# Designing an antibody Fv against a BolA family regulator

The target is a BolA family transcriptional regulator from Gammaproteobacteria.

Target sequence: MTDNEIIELIQAELPDARVRPDGEGCNFRIAVTSDAFVGKSLLQQHQILNRILKPALESGELHAVTYDTRTPDS

Starting Fv, with heavy and light chains each numbered sequentially: VH: EVQLVESGGGLVQPGRSLRLSCTASGFTFFVYVMSWVRQAPGKGLEWVAEIEHPLREYHTEYAESVKGRFTISRDDSKSIVYLQMNSLRTEDTALYYCTRSRPRPRGPPSPYQRGMDVWGKGTTVTVSS VL: DIQMTQSPSSVSASVGDRVTITCRASQSISSYLNWYQQKPGKAPKLLIYAASSLKSGVPSRFSGSGSGTDFTLTISSLQPEDFASYFCQQDYSYPLTFGGGTKVEME

Co-folded model of the target and the binder:
């Protein structure tokens, strides 16, 4: 799965998101800044991203993913 | 290499059915919106149908001229898009293209809307008595 | 349905000419307009999306402009490989609709 495909998936669901994937193959660290994270715990923020990436995680296109989530004002 | 390859076209009589297939390769299929666009001989382009990716619950849309007769579907495990065409009419005679589009963002306009960025070569459907 | 009206339907031009094609929507489509090139016997090819964004690999002599209802495609200096048909397409609302096309042919 490419950097651009990860960006496309996340930005389709979170249009304001700034997304920086770093990795290759199926192993990525993904930095995401979005208004969707405002008022949410870190776990809730990561659950939003896991829901978006669920088809890729289930298919094996992604295997090891870590998130760095932030709100726009942080 | 990113490719779309259509198949299943042919000559059929009015009122009959035909199923088109489009096999995708070279990209992560479930990310993208898939569509069918047709072109009658010597005519312009007509959008026929579209199917969203899984995060949009495979939502479908159809041109009014085919609604109720055609069904678009996809199998993400095989990277295939289908067009089931029932009750075919002579007006359905065309070259049928499979196309790929980047996913539509939720909400307002996004700089990431990019049109139908990949097209197959098409498969010909002729509906004639 | 949003009707897309292209003009002219054809144009005769020479290599080096500036060619302008217009596309008018029957209602505002913001900037949700794409341009495609189609050569005889070939599939269409995306040139421009979002009214003015050039697809990667498309020569810089192609440009798009406009918003709302009136849009233009410009070829600043026509090359031999640019003789083709051109189609605009809105993706603002369903059903997606194409303009009738403009054939650019050698004078």
């Amino acid at each position: 799965m490419t950097d651009n495909e990860i960006i496309e998936l996340i930005q389709a669901e979170l249009p304001d998101a700034r997304v920086r994937p770093d990795g290759e193959g199926c192993n990525f660290r993904i930095a995401v800044t979005s208004d969707a994270f405002v008022g949410k715990s870190l776990l809730q923020q990561h659950q939003i991203l896991n829901r978006i990436l669920k088809p890729a995680l289930e298919s094996g296109e992604l295997h090891a993913v870590t998130y760095d989530t932030r709100t726009p004002d942080s | 290499e990113v490719q779309l390859v259509e198949s299943g076209g042919g000559l059929v009589q009015p009122g009959r059915s035909l199923r088109l297939s489009c096999t995708a390769s070279g990209f992560t299929f479930f990310v993208y919106v898939m569509s069918w666009v047709r072109q009658a001989p010597g005519k312009g382009l007509e959008w026929v149908a579209e199917i969203e990716h899984p995060l949009r619950e495979y939502h479908t849309e159809y041109a009014e001229s085919v609604k109720g007769r055609f069904t678009i579907s996809r199998d993400d495990s095989k990277s295939i898009v289908y067009l089931q065409m029932n009750s075919l009419r002579t007006e359905d005679t065309a070259l049928y293209y499979c196309t790929r589009s980047r996913p539509r963002p939720r909400g307002p306009p996004s700089p990431y809307q990019r049109g139908m960025d990949v097209w197959g070569k098409g498969t010909t459907v002729t509906v004639s008595s | 349905d949003i009707q897309m009206t292209q003009s002219p339907s054809s144009v005769s031009a020479s290599v080096g000419d500036r060619v302008t094609i217009t596309c008018r929507a029957s209602q505002s489509i913001s900037s949700y307009l794409n341009w495609y090139q189609q050569k005889p016997g070939k599939a269409p090819k995306l040139l421009i999306y979002a009214a003015s964004s050039l697809k990667s690999g498309v020569p810089s002599r192609f440009s798009g402009s406009g918003s709302g209802t009136d849009f233009t495609l410009t070829i600043s200096s026509l090359q031999p490989e640019d003789f083709a048909s051109y189609f605009c397409q809105q993706d603002y609302s369903y059903p997606l609709t194409f303009g009738g096309g403009t054939k650019v042919e050698m004078e």

All structures and outcomes here are computed predictions, and none has been measured.

## CDR-H1 and the target's N-terminal helix

Trial 1. Would a variant with heavy V31T, R56T and R104T be expected to bind less well than the starting design?

Result: Yes, far weaker binding is predicted. Heavy R56 forms a salt bridge with target E13 and a hydrogen bond to the backbone of target A12, whereas heavy V31 and R104 only graze the surface. Threonine has neither arginine's reach nor its charge, making R56T the likeliest cause, although the variant has no reliable pose to inspect.

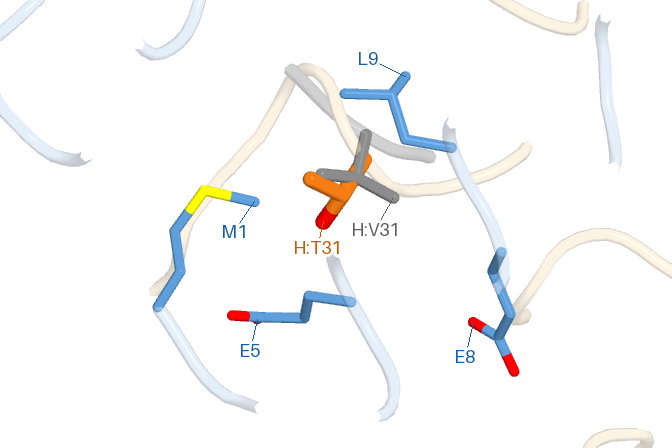
Heavy V31T near target M1, E5, E8 and L9, with the old side chain gray, the new one orange and target residues blue. The close-ups each come from a single predicted structure, whose polar contacts are dashed; the text follows the consensus of the predictions, so the two can differ.

Trial 2. True or false: compared with the working design, still the starting one, heavy V31I, Y32T, R104S and Y112W change predicted binding very little.

Result: False; predicted binding deteriorates sharply. Of the original residues, only heavy Y32 makes a firm contact, resting against target E5. A small threonine probably cannot cover the same surface as the aromatic ring. The new pose is uncertain, and the other replacements may contribute.

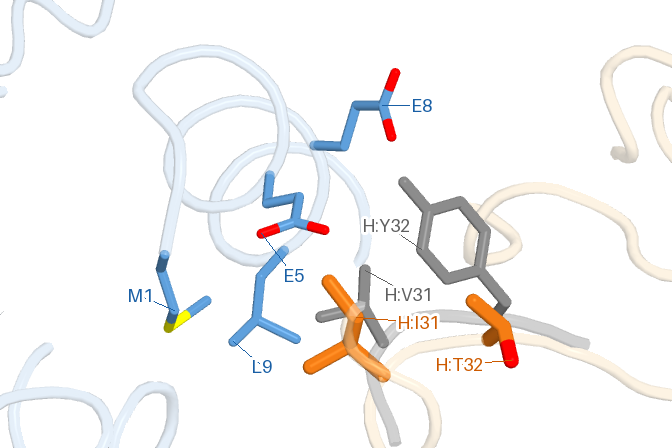
Heavy V31I and Y32T near target M1, E5, E8 and L9.

Trial 3. How does predicted affinity change with heavy F27A and T28K?

Result: Predicted affinity falls steeply. Heavy T28 hydrogen-bonds to target E5 through both backbone and side chain, and lies against target E61. Lysine might seem suited to these acids, yet no dependable pose emerges. The site may need threonine's short hydroxyl, or heavy F27, which only brushes target E5, may be supporting the loop.

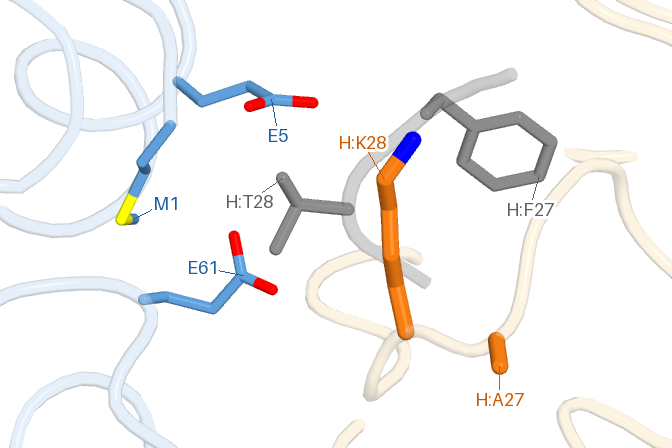
Heavy T28K and F27A, laid onto the earlier pose, near target M1, E5 and E61.

## CDR-H3 along target E8 to P15

Trial 4. Is a variant with heavy R102K, P109V and Y112L plus light L96W predicted to be a stronger or weaker binder than the working design?

Result: Neither; it is predicted to be about on par, and is not kept. Heavy K102 preserves arginine's packing and salt bridge with target E8, as suits another long, positive side chain, and heavy R114 gains a salt bridge to the same glutamate. Heavy V109 just reaches target P15, while heavy L112 and light W96 make no steady contact.

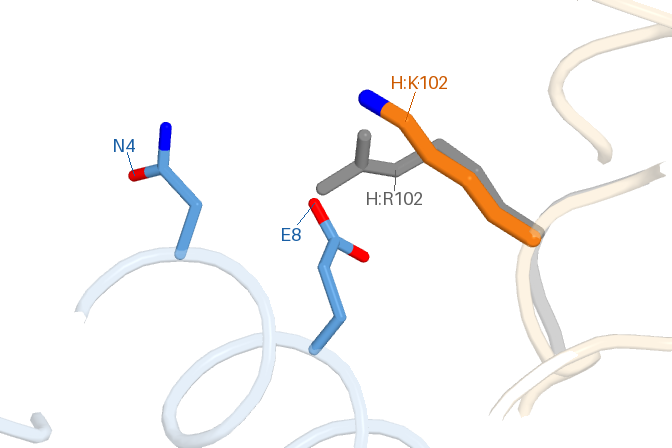
Heavy R102K near target N4 and E8.

Trial 5. Would weaker binding be expected with heavy R102N and Y112L?

Result: No; better binding is predicted, and this becomes the working design. Heavy N102 gives up the salt bridge and scarcely meets target E8, and heavy P54 loses its packing against target P55. However, heavy L112 now rests against target Q11, where tyrosine had no steady contact. That gain may outweigh the losses, but the same leucine makes no such contact in trial 4, so its value seems to depend on its surroundings.

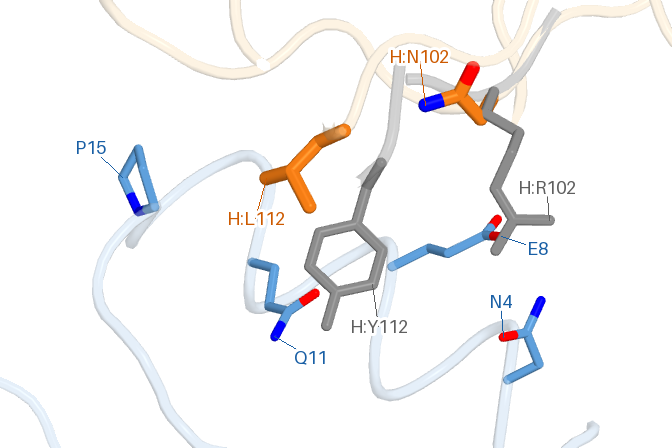
Heavy R102N and Y112L near target N4, E8, Q11 and P15.

Trial 6. True or false: heavy Y32K, H53K, N102H and P105M leave predicted binding nearly unchanged.

Result: False; predicted binding deteriorates greatly. In the working design, heavy Y32 both lies against target E5 and hydrogen-bonds to it, while heavy H53, N102 and P105 touch the target only lightly. The variant cannot be placed with confidence. As in trial 2, losing the tyrosine is a plausible cause, and extra positive charge near an acidic helix does not rescue the combination.

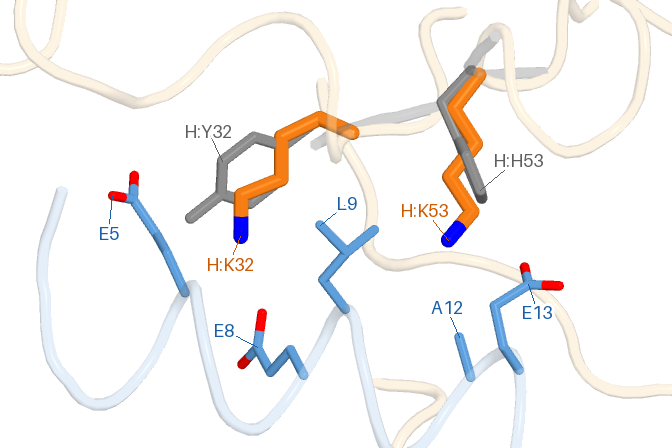
Heavy Y32K and H53K, laid onto the earlier pose, near target E5, E8, L9, A12 and E13.

Trial 7. What happens to predicted affinity with heavy N102R and D117P plus light S53T?

Result: Predicted affinity rises, and all three replacements are carried forward. The restored heavy R102 packs against target E8, regains the salt bridge and adds a hydrogen bond to target Q11. Heavy Y32 shifts its hydrogen bond from target E5 to E8. Arginine's broad, charged tip, able to engage neighboring side chains together, probably explains the gain. Heavy P117 and light T53 make no steady contact, though they could act indirectly.

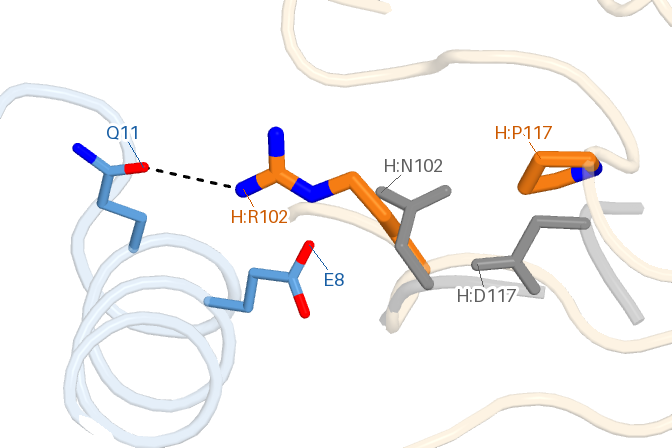
Heavy N102R and D117P, shown with target E8 and Q11.

Trial 8. Is a stronger or weaker binder expected from heavy R106P and L112G with light T53S and Y94S?

Result: A much weaker one is predicted. Heavy R106 makes a backbone-to-backbone hydrogen bond with target A12 and packs against target E13 in a salt bridge. Proline lacks both the charge and a backbone NH. Glycine also removes the heavy L112 side chain that lies on target Q11 and P15. Either loss could explain why no reliable pose remains; neither light residue had a steady contact.

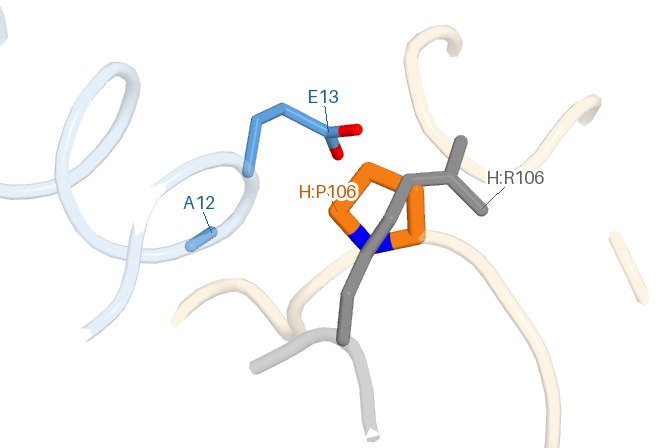
Heavy R106P, laid onto the earlier pose, near target A12 and E13.

## The patch around target P55

Trial 9. Would a variant with heavy F30L, L55G and R56K be expected to bind less well than the working design?

Result: Yes, far weaker binding is predicted. Heavy F30 covers target P55 and A56, and heavy L55 nestles among target L9, E13, I52 and P55. Shrinking both probably uncovers this largely nonpolar patch. Lysine keeps the charge of heavy R56 but may not reproduce its hydrogen bonding; the new pose is too uncertain to tell.

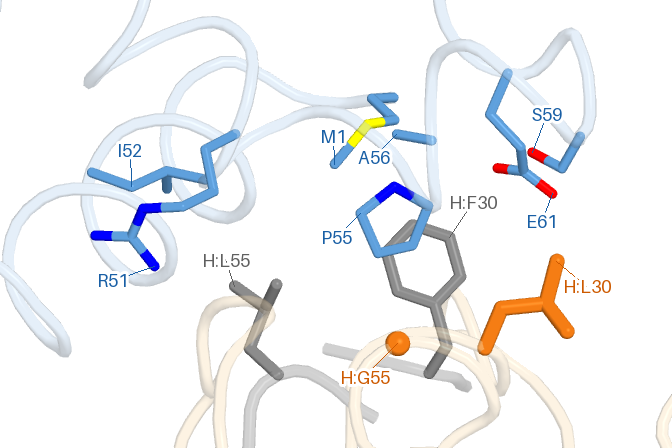
Heavy F30L and L55G near target I52, P55, A56 and their neighbors.

Trial 10. True or false: heavy V31Y, L55K and L112N make little difference to predicted binding.

Result: False; predicted binding deteriorates severely. Both leucines provide packing, heavy L55 around target I52 and P55 and heavy L112 at target Q11 and P15, and charged or polar substitutes probably fit those sites poorly. Tyrosine could also crowd the spot where heavy V31 skims target M1, E5 and L9. No trustworthy pose is available to check either idea.

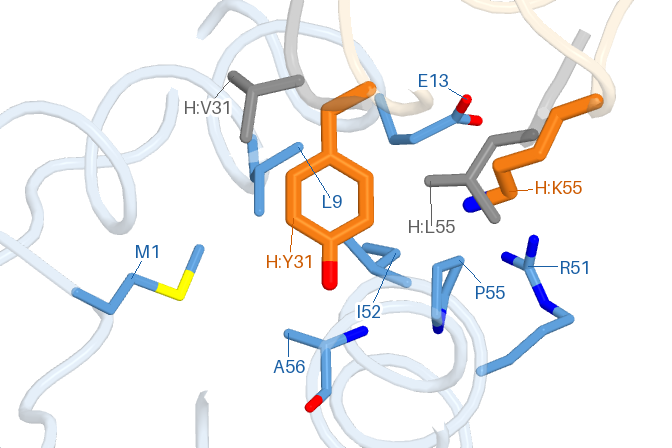
Heavy L55K and V31Y near target M1, L9, E13, I52 and P55.

Trial 11. How does predicted affinity respond to heavy F30M and R106Y?

Result: Predicted affinity falls a long way. Flexible methionine replaces the flat ring lying on target P55 and A56, and neutral tyrosine cannot keep the salt bridge to target E13. The variant finds no convincing pose. Keeping bulk alone is apparently insufficient at one or both positions.

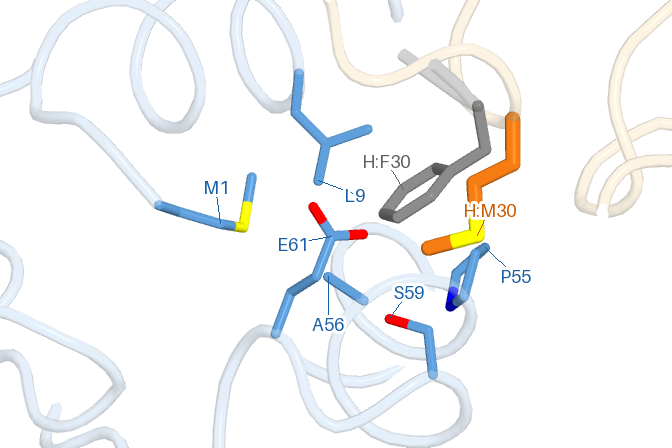
Heavy F30M near target L9, P55, A56 and their neighbors.

Trial 12. Is the variant with heavy P54K and Q113Y modelled as a stronger or weaker binder?

Result: It is modelled as far weaker. In the working design, heavy P54 again sits against target P55, while heavy Q113 has no steady contact. Trial 5 loses that proline contact and still improves, so contacts alone do not explain why this variant lacks a settled pose. Proline's rigidity may help position heavy L55 and R56.

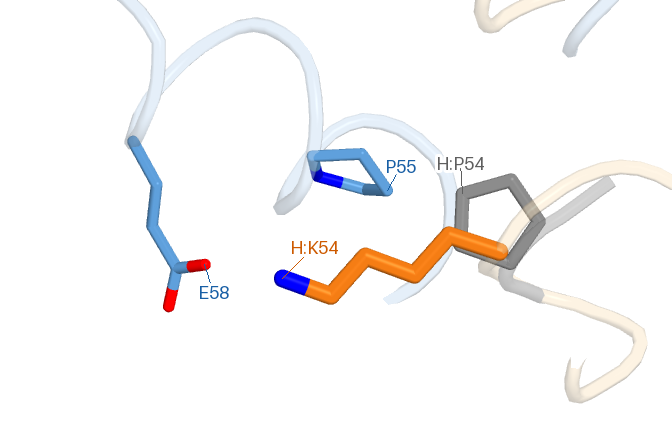
Heavy P54K near target P55 and E58.

## CDR-H3 and the rim of the interface

Trial 13. Would poorer binding be expected with heavy T28L, R102I, P103E and R104K?

Result: Yes, much poorer binding is predicted. Leucine cannot make the side-chain hydrogen bond from heavy T28 to target E5, nor can isoleucine make the polar links from heavy R102 to target E8 and Q11. Heavy P103 rests on target E8 and A12, so glutamate there may be repelled. Any of these could contribute to the lack of a reliable pose.

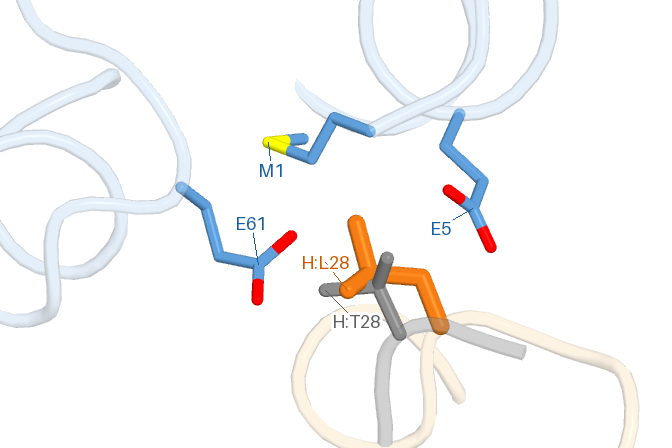
Heavy T28L, laid onto the earlier pose, near target M1, E5 and E61.

Trial 14. True or false: compared with the working design, heavy E52D, L112Y and Q113H change predicted binding very little.

Result: False; predicted binding deteriorates. Returning heavy position 112 to tyrosine loses the packing against target Q11 and P15. Heavy R102 also loses its hydrogen bond to target Q11, and that of heavy Y32 moves from target E8 back to E5. Heavy positions 52 and 113 make no steady contact before or after, which points toward the leucine's importance without isolating it.

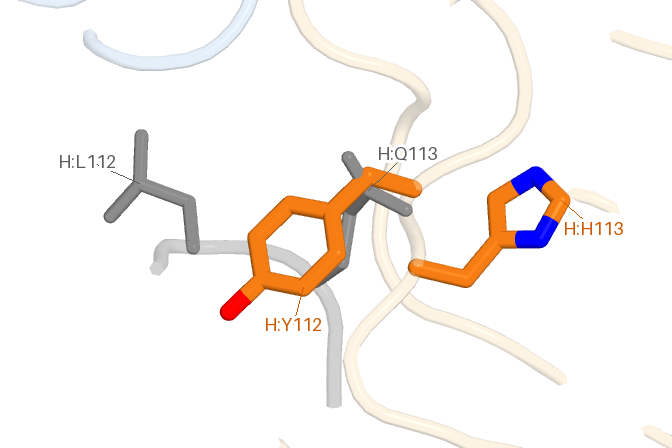
Heavy L112Y and Q113H, with the old binder laid onto the new pose and no target residue close enough to draw.

Trial 15. What change in predicted affinity follows from heavy V33T, E57D, P111G and R114Q?

Result: Predicted affinity rises, and all four replacements enter the working design. None of these positions contacts the target steadily before or after, so the contacts do not explain the gain. Exchanging proline for glycine might let CDR-H3 settle more comfortably, but that is conjecture, and no single replacement can take the credit.

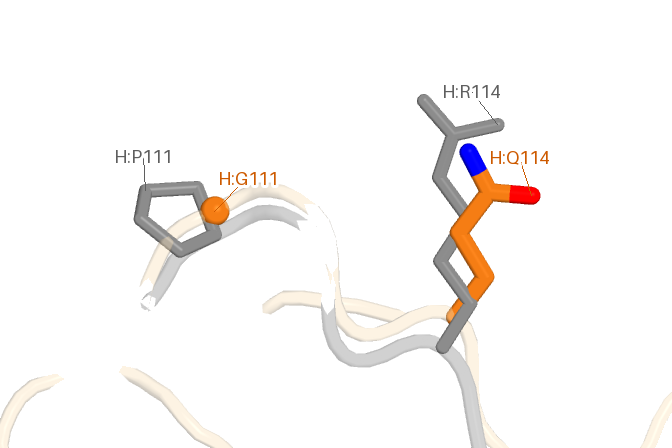
Heavy R114Q and P111G, with no target residue close enough to draw.

## The acidic face from target E5 to E13

Trial 16. Do heavy T28R, H53R, R56Y and R102T give a stronger or weaker predicted binder?

Result: A far weaker one is predicted. The salt bridges from heavy R56 to target E13 and from heavy R102 to target E8 can no longer form, and the hydroxyl facing target E5 is gone. Heavy H53 had only glancing contacts. Although the number of arginines is unchanged, no secure pose appears, suggesting that the placement of charge matters more than its total.

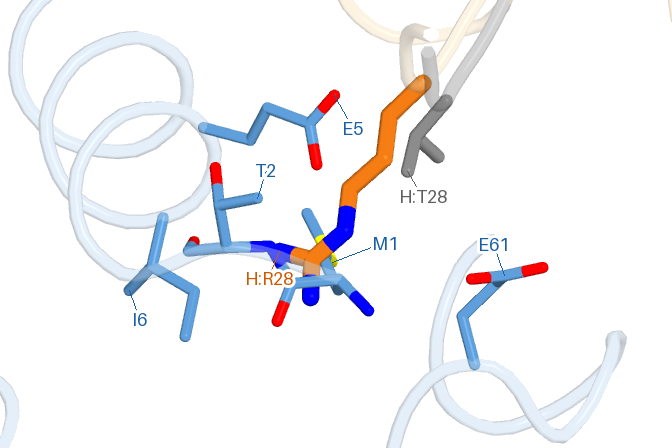
Heavy T28R, laid onto the earlier pose, near target M1, T2, E5, I6 and E61.

Trial 17. Would a variant with heavy F30T, Y32R, R102K and P105I be expected to bind less well?

Result: Yes, much weaker binding is predicted. The variant gives up the heavy F30 ring on target P55 and A56, the heavy Y32 ring on target E5 and E8, and heavy P105, which now rests on target P15. Its own pose is uncertain. Heavy K102 keeps the salt bridge in trial 4, so the lost rings are the likelier cause, though lysine may miss arginine's hydrogen bond to target Q11.

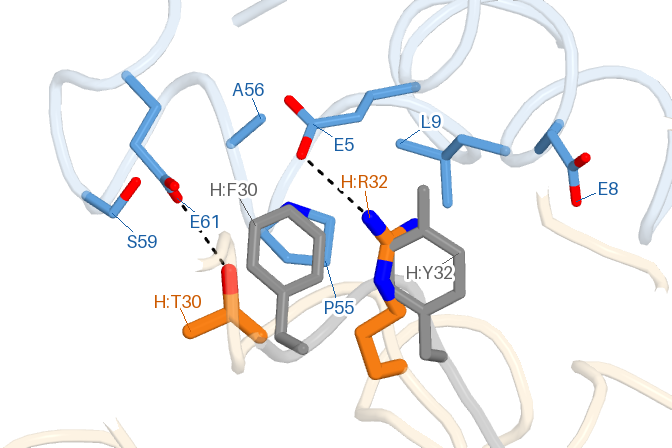
Heavy F30T and Y32R near target E5, E8, L9, P55 and A56.

Trial 18. True or false: heavy T28R, L55N, R56L and R102K hardly alter predicted binding.

Result: False; predicted binding deteriorates sharply. Polar asparagine replaces the leucine against target I52 and P55, while nonpolar leucine replaces the arginine paired with target E13. This reversal probably mismatches both sites, and heavy T28 again loses its hydroxyl beside target E5. The variant cannot be positioned reliably.

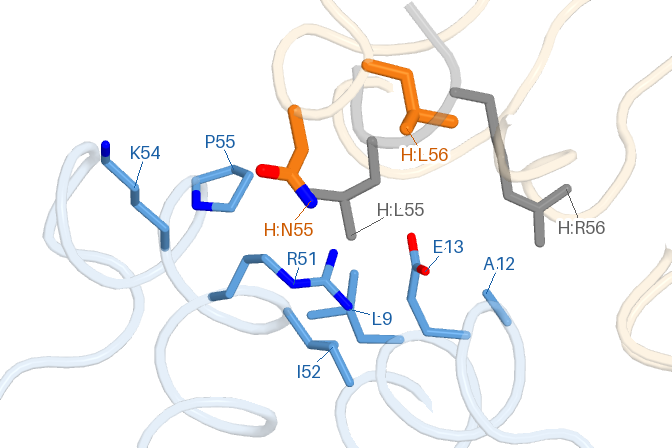
Heavy L55N and R56L near target L9, A12, E13, I52 and P55.

## The whole interface

The best design is the one from trial 15. It differs from the start by heavy V33T, E57D, P111G, Y112L, R114Q and D117P, plus light S53T. It is predicted to bind far better than the start, with moderate confidence in the modelled interface.

Final sequence: VH: EVQLVESGGGLVQPGRSLRLSCTASGFTFFVYTMSWVRQAPGKGLEWVAEIEHPLRDYHTEYAESVKGRFTISRDDSKSIVYLQMNSLRTEDTALYYCTRSRPRPRGPPSGLQQGMPVWGKGTTVTVSS VL: DIQMTQSPSSVSASVGDRVTITCRASQSISSYLNWYQQKPGKAPKLLIYAASTLKSGVPSRFSGSGSGTDFTLTISSLQPEDFASYFCQQDYSYPLTFGGGTKVEME

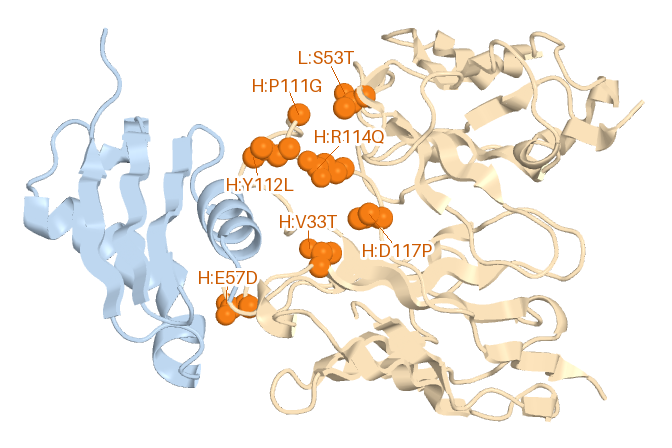
The final complex, with the target pale blue, the binder pale orange and side chains that differ from the start as orange spheres.

What, then, does this target want? The predictions favor heavy-chain loops that meet its acidic helix with precisely placed partners. Heavy T28 offers a short hydroxyl to target E5, and heavy Y32 lays a hydrogen-bonding aromatic side chain over target E5 and E8. Arginine at heavy 102 engages target E8 and Q11, while arginines at heavy 56 and 106 hold target E13 and the backbone of A12.

Around these polar contacts, the predictions favor nonpolar packing: the heavy F30 ring on target P55 and A56, heavy L55 on target I52 and P55, and heavy L112 on target Q11 and P15. Compact prolines complete the surface, heavy P103 at target E8 and A12 and heavy P105 at target P15.

They disfavor combinations that remove the aromatic rings, make the leucines polar or tiny, enlarge heavy T28, or trade the arginines paired with target E13 for neutral residues, even when positive charge is added elsewhere. Heavy P54 also seems worth preserving. Because every trial combines replacements, each preference is an inference, but together the predictions favor keeping this core and looking for gains at its edges.